Designing a minibinder against a SnoaL-like protein

The target is a SnoaL-like domain-containing protein from Massilia. Its site combines strands bearing hydrophobic side chains and lysines with a C-terminal tail of acidic and hydrophobic residues.

Target sequence: MVYTHCLIDNKIRRTRIVVTTSTASKQIEVEVLDAFEALVEASKALDADRYFAYFDKEKFTGLSADGKAWQSIKNLEDVIGPGFAAVDKIVSLEFYNVKVTVINQATAILVNEFKQTILLKDKSLVKQAGGGTQVWSRCEDAWKLVSISASDASERGDVVF

Starting binder, 63 residues: SSSSGDPNKLTPEEIARAMDEPEGRRELLEKVRRILANNPNLSEVDREILEDLERFLEEMDAQ

Here is the predicted structure of the unmutated complex.
């Protein structure tokens, strides 16, 4: 009989169902947060090579806090390299209101706010605040940052010369 | 006194000494604590700078 139906075993169907819901999204969220935390630690270490290891250098684009487009990773390197070299110590760096939104299996968006206090090599002490939007993409089994849009909310203090 | 100026501002020299010498660190930490205690009307950003620096100097001692 050509129309013999396979007994559809509920076990077989349930076993083949890949969870594409909150559990899979939760795993991706954790992975992206772990990558973000590692990026933050590279920043605290002022280690530009380690910092840029978390980027997709071929796809990167961004927007600086003052509204300039970064057309490639080179634009960001031209800021980060000198920026790290100017810092004597990270006095404080805190990220907060961090949220990851999973778009799909290979793409997530991370938003954050931050505050930092840095000691520059010229001995000035600077308080900075702002936030950003980051796009993370899975590349060769690693999460890589493909875009940053930064913002600046810094206020000037009077306690330091 | 409670007026602005040297008693209530951090100088590059004080900061440099704090990074290089244990005695400079202790002196800056005492100054930061005094400013925080004696100036309840500090701006939020000034308070944050001083509190961040206080924690940092305390952590240098723990290392």
């Amino acid at each position: 009989m050509v129309y013999t139906h396979c007994l559809i075993d509920n076990k077989i169907r349930r076993t083949r169902i890949v969870v594409t819901t909150s559990t899979a999204s939760k795993q991706i969220e954790v992975e992206v947060l772990d990558a973000f935390e590692a990026l933050v630690e590279a920043s605290k270490a002022l280690d530009a090579d380690r910092y840029f290891a978390y980027f997709d250098k071929e796809k990167f684009t961004g927007l600086s806090a003052d509204g300039k487009a970064w057309q490639s990773i080179k634009n960001l390197e031209d800021v980060i390299g000198p920026g790290f070299a100017a810092v004597d110590k990270i006095v404080s760096l805190e990220f907060y209101n961090v949220k990851v939104t999973v778009i799909n299996q290979a793409t997530a968006i991370l938003v954050n706010e931050f505050k930092q206090t840095i000691l520059l090599k010229d001995k000035s002490l600077v308080k900075q605040a702002g936030g950003g939007t980051q796009v993370w993409s899975r590349c060769e089994d690693a999460w890589k940052l493909v875009s940053i849009s930064a913002s600046d909310a810094s206020e000037r203090g009077d306690v330091v010369f | 006194s409670s007026s602005s100026g040297d008693p209530n501002k951090l100088t590059p020299e004080e900061i440099a000494r704090a990074m290089d010498e244990p005695e400079g660190r202790r002196e800056l930490l005492e100054k930061v604590r005094r400013i925080l205690a004696n100036n309840p009307n500090l701006s939020e950003v000034d308070r944050e700078i001083l509190e961040d620096l206080e924690r940092f100097l305390e952590e240098m001692d723990a290392q």

Every structure and binding outcome here comes from computation, not experiment. At the start, the binder's first and third helices lie against the strands, while its N-terminal loop and third helix meet the tail.

The first design combines Lys9Glu and Glu48Tyr, and predicted affinity is severely compromised. Lys9 lay against target Val159 and Phe161, and Glu48 formed a salt bridge with target Lys115. The variant has no reliable pose, but losing that bridge and adding an acid near the acidic tail could both hurt.

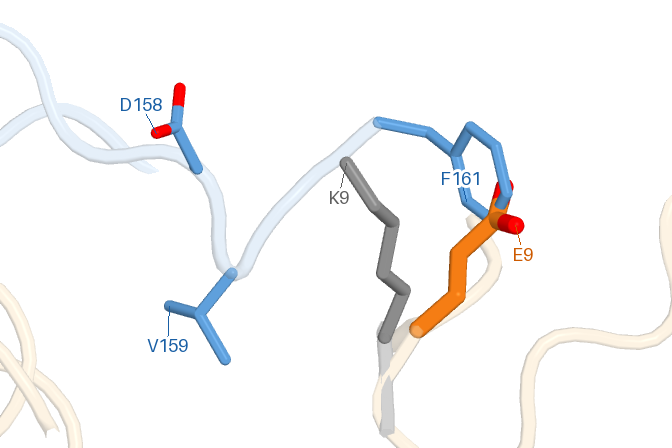
Lys9Glu overlaid on the earlier pose near target Asp158, Val159 and Phe161, with the old side chain gray, the new one orange and target residues blue. Only one of the repeated predictions is pictured each time, with dashes for its possible hydrogen bonds; the text goes by what most predictions agree on, which may be fewer bonds.

The Leu10Ile and Leu53Gln variant's affinity is estimated to be far below that of the start. Leu10 made backbone hydrogen bonds with target Val159 and Phe161, and Leu53 grazed target Val91 and Leu125. No dependable pose emerges, though a polar glutamine seems ill suited to that hydrophobic patch.

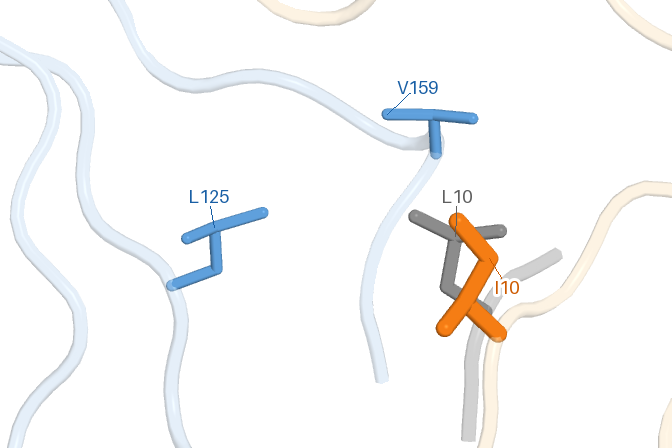
Leu10Ile overlaid on the earlier pose near target Leu125 and Val159.

With Asn8Gly, Asp46Ser and Ile49Ala, the complex is predicted to form less readily. Asp46 hydrogen-bonded to the backbone of target Asp158 and Val159, whereas serine makes no lasting contact, nor does Gly8. Ala49 keeps target Lys127 but cannot reach Leu125 or Val159. Binder Leu10 also loses its backbone bonds, suggesting a looser hold on the tail.

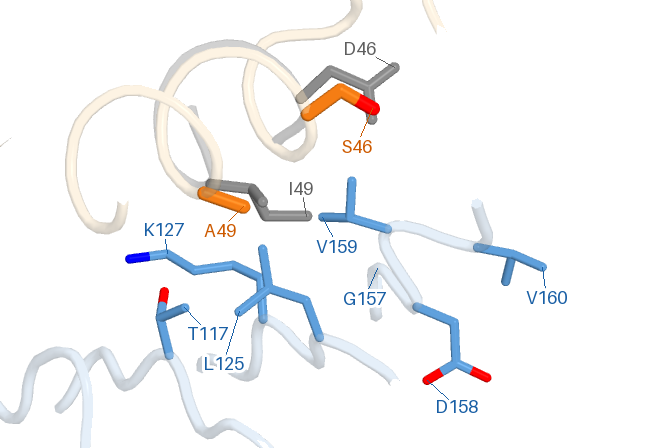
Ile49Ala and Asp46Ser near target Leu125, Lys127, Asp158 and Val159.

For Val45His with Leu53Phe, predicted affinity is improved. The larger Phe53 settles against target Val91 and Leu125, which leucine only brushed, while position 45 trades target Lys127, Glu155 and Gly157 for Val159. Filling the hydrophobic patch may outweigh the accompanying loss of binder Leu10's backbone bonds. Both replacements carry forward.

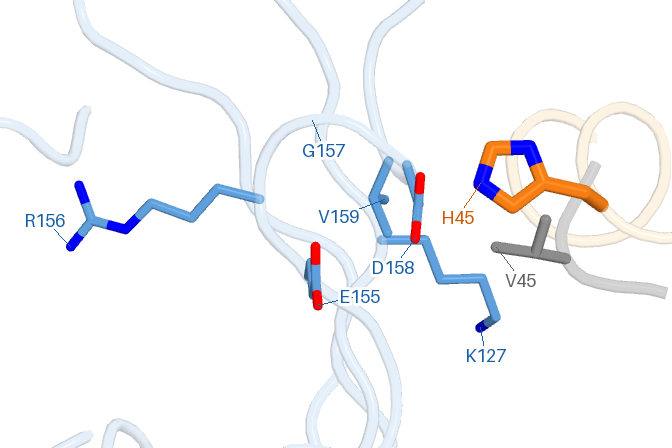
Val45His near target Lys127, Glu155, Gly157 and Val159.

The Glu48Asn, Ile49Val and Phe53Leu variant's affinity is estimated to be far lower than that of the best design so far. Val49 loses target Leu125 and Phe161, Leu53 hardly reaches target Val91 and Leu125, and Asn48 only skims target Lys127. These smaller side chains probably leave the interface underfilled.

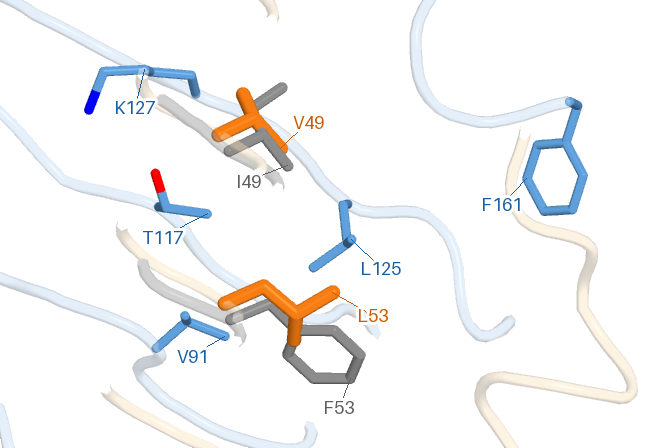
Ile49Val and Phe53Leu near target Val91, Leu125, Lys127 and Phe161.

With Ile15Val, Asp46Ser and Phe53Leu, the complex is expected to form much less readily. Val15 keeps target Leu119 but loses Lys123, Ser46 gives up target Phe161, and Leu53 again falls short of its patch. Packing thins on both helices, so no single replacement can be blamed.

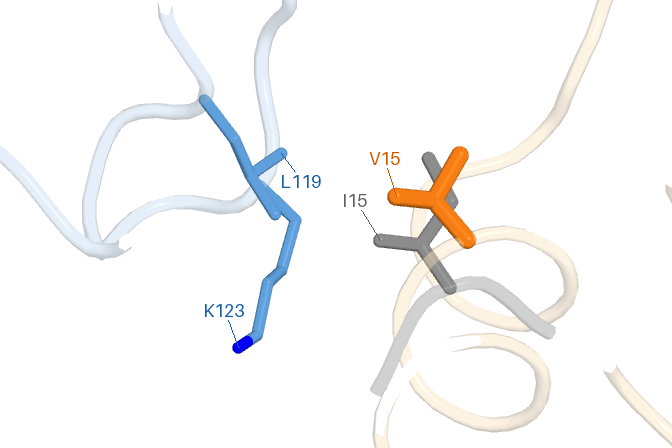
Ile15Val near target Leu119 and Lys123.

For Thr11Ala, Asp46Asn and Glu54Leu, modelled affinity improves. Asp46 rested on target Phe161, and Asn46 adds packing and a hydrogen bond to the backbone at target Val160. A neutral amide can donate hydrogen bonds and may suit the acidic tail better. Positions 11 and 54 make no persistent contact but could act indirectly. All three replacements are kept.

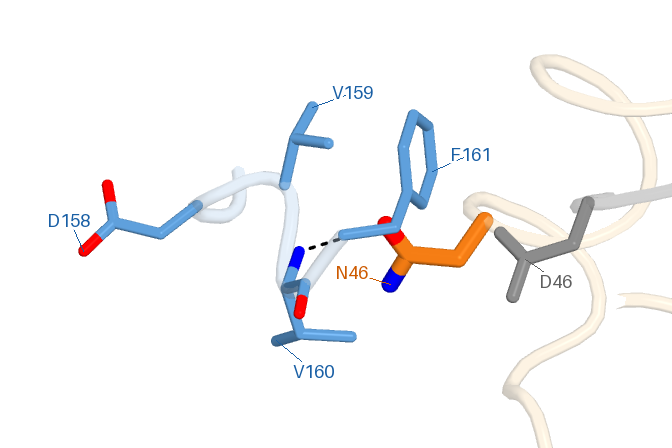
Asp46Asn beside target Asp158 through Phe161.

The Leu10Phe, Ile15Asp and Asn46Tyr variant's estimated affinity is far lower, and the binder sits differently. Phe10 loses target Phe161, Asp15 leaves target Leu119 and Lys123 for a salt bridge with Arg138, and Tyr46 leaves the tail for target Glu29, Lys99 and Val100. A charge at a hydrophobic contact, plus added bulk, plausibly disfavors the original pose.

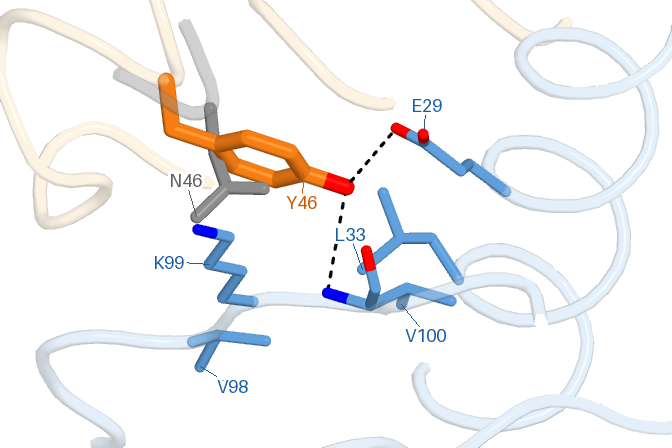
Asn46Tyr near target Glu29, Lys99 and Val100, with the old binder overlaid on the new pose.

With Leu10Val and Glu30Ala, the complex is predicted to form far less readily. Val10 retains target Phe161 and even gains a backbone hydrogen bond to it, while position 30, in the binder's second helix, has no stable contact before or after. The contacts do not explain this drop.

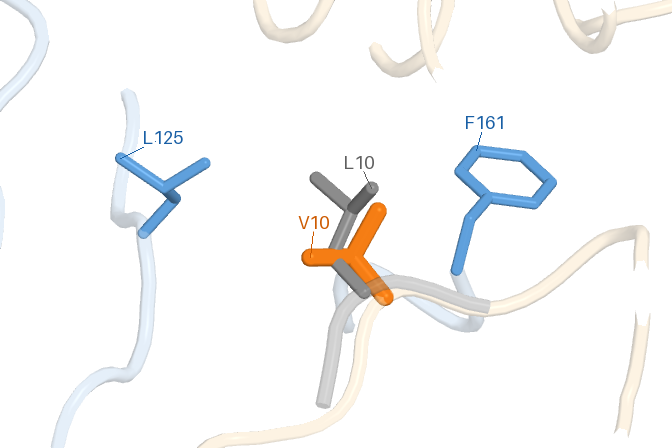
Leu10Val near target Leu125 and Phe161.

For Lys9Trp with Leu10Met, predicted affinity is compromised. Lys9 touched target Val160 and Phe161 and hydrogen-bonded to the Val160 backbone, and tryptophan does none of this. Met10 exchanges target Phe161 for a glancing contact with Leu125. The binder's loop appears to release the tail.

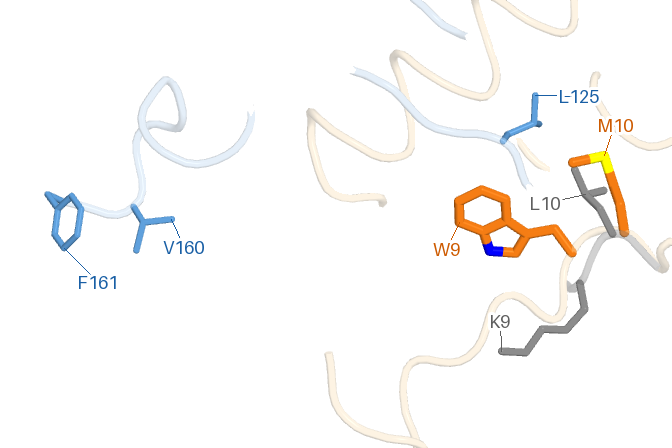
Lys9Trp and Leu10Met near target Leu125, Val160 and Phe161.

The Lys9Leu and Met19Ala variant's affinity is estimated to be far below that of the best design so far, and its placement is uncertain. Leucine lacks the amine that lysine offers the tail, and alanine is probably too short to cover target Lys89 and Leu119 as Met19 did.

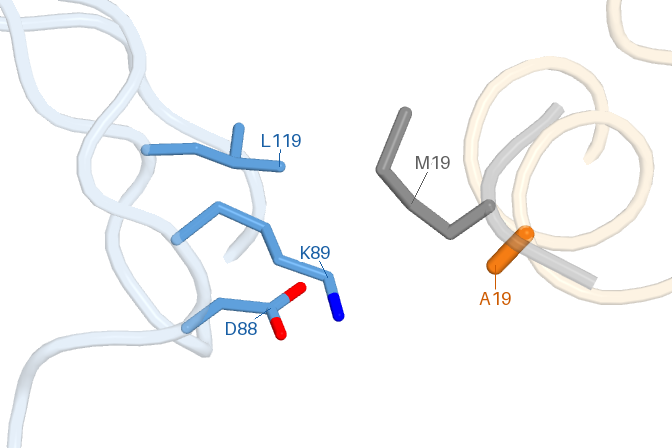
Met19Ala overlaid on the earlier pose near target Asp88, Lys89 and Leu119.

With Asn46Ala and Phe56Leu, the modelled complex forms much less readily. Ala46 keeps target Phe161 but loses the hydrogen bond to Val160. Leu56 still meets target Lys89 and Val91, presumably with less surface than the ring offered. Binder Met19 and Asp52 also slip off target Lys89 and Ser92, respectively.

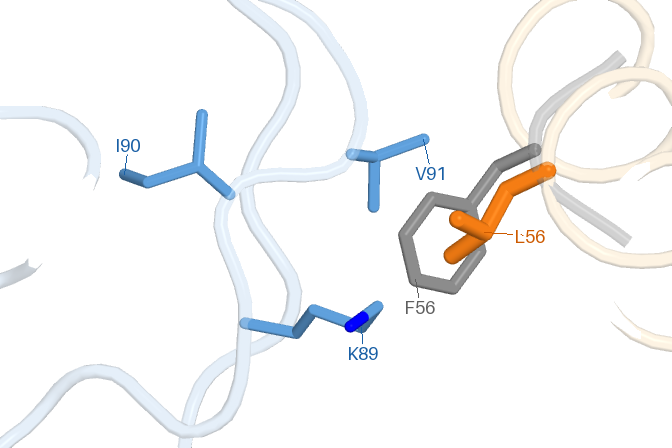
Phe56Leu near target Lys89, Ile90 and Val91.

For Leu10His, Glu48Asn and Leu50Gln, computed affinity is badly compromised, with no trustworthy pose. Both leucines lay against target Phe161, and Glu48 against target Lys127. Polar side chains are likely poorer partners for that ring, and Asn48 removes a charge complementary to the lysine.

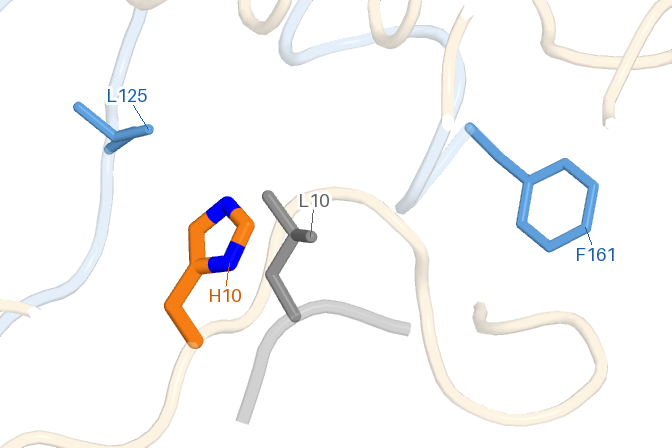
Leu10His near target Leu125 and Phe161.

The Asn8Ser, Asn46Ser and Leu50Ala variant's affinity is estimated to be lower. Position 8 stays marginal, but Ser46 loses the hydrogen bond to target Val160, and binder Ala50 and Lys9 both lose target Phe161. Shorter side chains seem to give the tail less support.

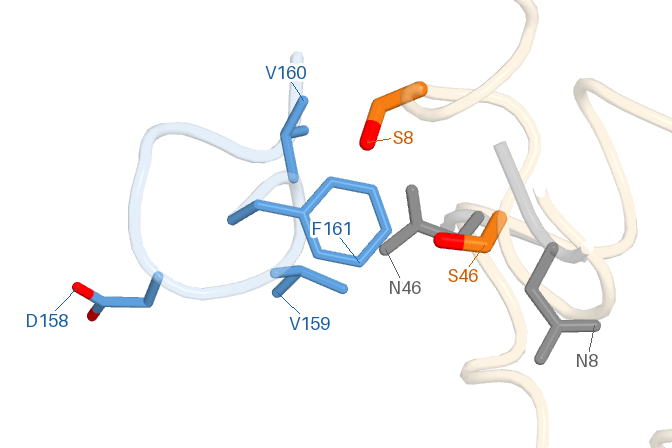
Asn46Ser and Asn8Ser beside target Asp158 through Phe161.

With Pro12Lys, Leu29Ile and His45Val, the complex is predicted to form more readily. Lys12 keeps proline's contact with target Lys123, adds Val160 and hydrogen-bonds to the Asp122 backbone. The restored Val45 meets target Lys127, Glu155, Arg156 and Gly157, where histidine met only Glu155. Ile29 stays off the interface. Binder Lys9 gains a salt bridge with target Asp158, so the benefit may be shared across the site. All three replacements carry forward.

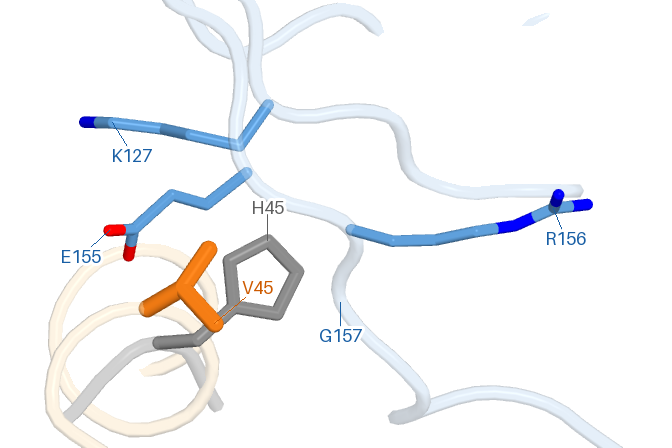
His45Val near target Lys127, Glu155, Arg156 and Gly157.

For Ala16Arg with Asp52Trp, predicted affinity falls sharply, and no pose is convincing. Asp52 hydrogen-bonded to target Thr117 and paired with Lys127, a polar role that bulky tryptophan is unlikely to fill. Ala16 sat against target Lys123, which could repel an arginine.

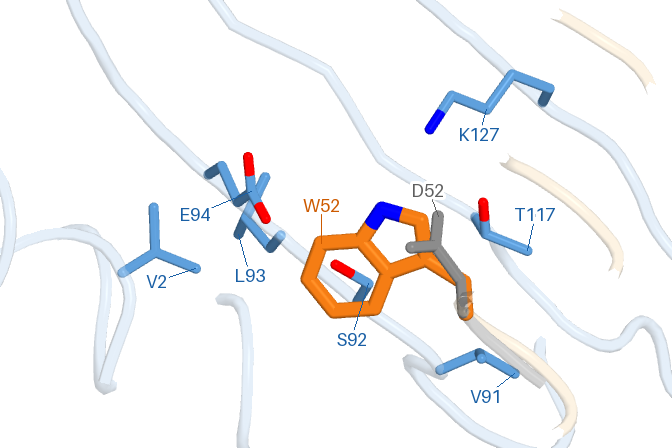
Asp52Trp overlaid on the earlier pose near target Ser92, Thr117 and Lys127.

The Ser2Asn, Leu10Val and Glu14Asp variant's estimated affinity is close to that of the best design so far, and it is not kept. Positions 2 and 14 stay off the target. By now Leu10 has regained its backbone bonds to target Val159 and Phe161, and valine preserves them. The earlier drop with Leu10Val may therefore reflect Glu30Ala or the different background.

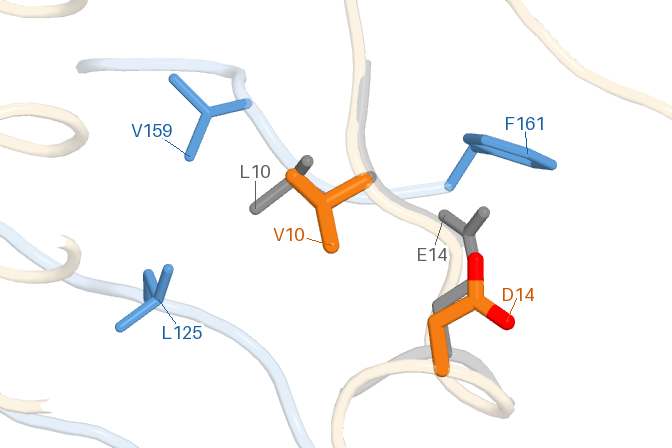
Leu10Val and Glu14Asp, shown with target Leu125, Val159 and Phe161.

With Ser2Asn and Ile49Val, the complex is expected to form less readily. Val49 still touches target Leu125, Lys127 and Val159, so no lost partner explains it. Since Ser2Asn makes no lasting contact and was just tolerated, the likelier cause is looser packing from valine's missing carbon.

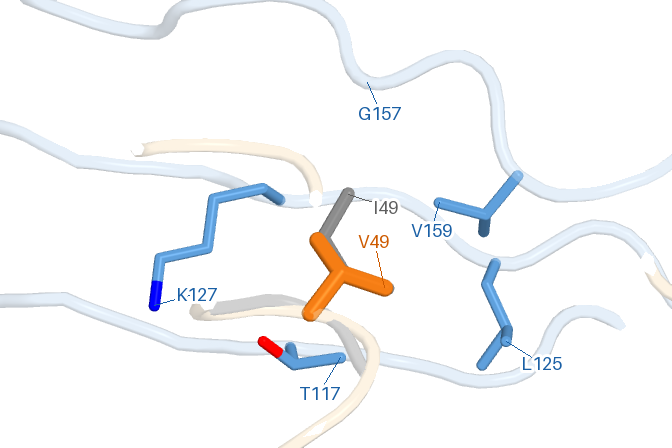
Ile49Val near target Leu125, Lys127 and Val159.

For Leu10Ala with Ala11Ser, predicted affinity is severely compromised. Ala10 touches target Phe161 but loses the backbone bonds to the tail, Ser11 drops its contact with that ring, and binder Lys9 loses its salt bridge to target Asp158. These side chains may normally hold the loop in register with the tail.

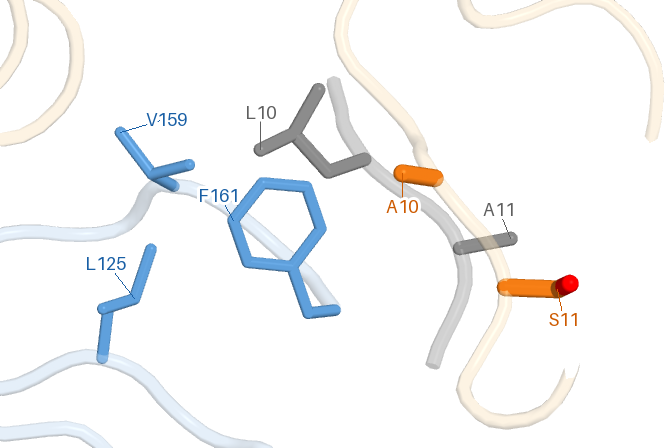
Leu10Ala and Ala11Ser near target Leu125, Val159 and Phe161.

The best design overall carries Thr11Ala, Pro12Lys, Leu29Ile, Asp46Asn, Leu53Phe and Glu54Leu. It is predicted to bind far better than the start, with a confidently modelled interface.

Final sequence: SSSSGDPNKLAKEEIARAMDEPEGRRELIEKVRRILANNPNLSEVNREILEDFLRFLEEMDAQ

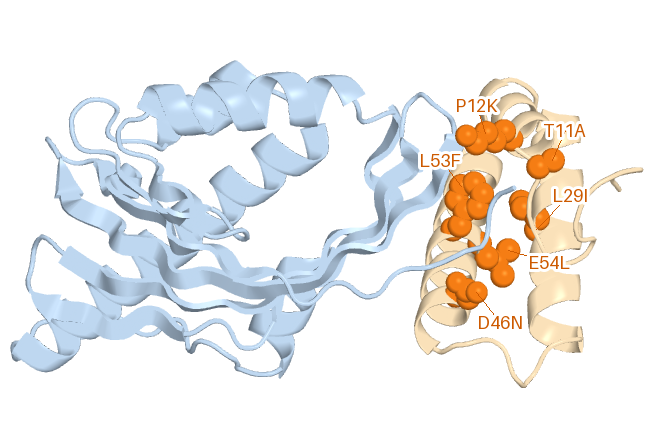
The final complex, with the target pale blue, the binder pale orange and side chains that differ from the start as orange spheres.

On the strands, the predictions favor substantial hydrophobic binder side chains: Ile49 and Phe53 over target Leu125, Phe53 and Phe56 over target Val91, and Ile15 and Met19 over target Leu119. Beside these, they favor acidic Glu48 and Asp52 facing target Lys115 and Lys127.

Along the tail, they favor Lys9 opposite target Asp158, an aliphatic residue at binder position 10 whose backbone pairs with the target's, hydrogen-bond donors at Lys12 and Asn46, and nonpolar packing from Ala11, Val45 and Leu50. They disfavor designs that shrink the hydrophobic contacts or make them polar, put serine or alanine at 46, or replace Lys9 or Asp52. Because the replacements came in groups, each single-position preference remains an inference.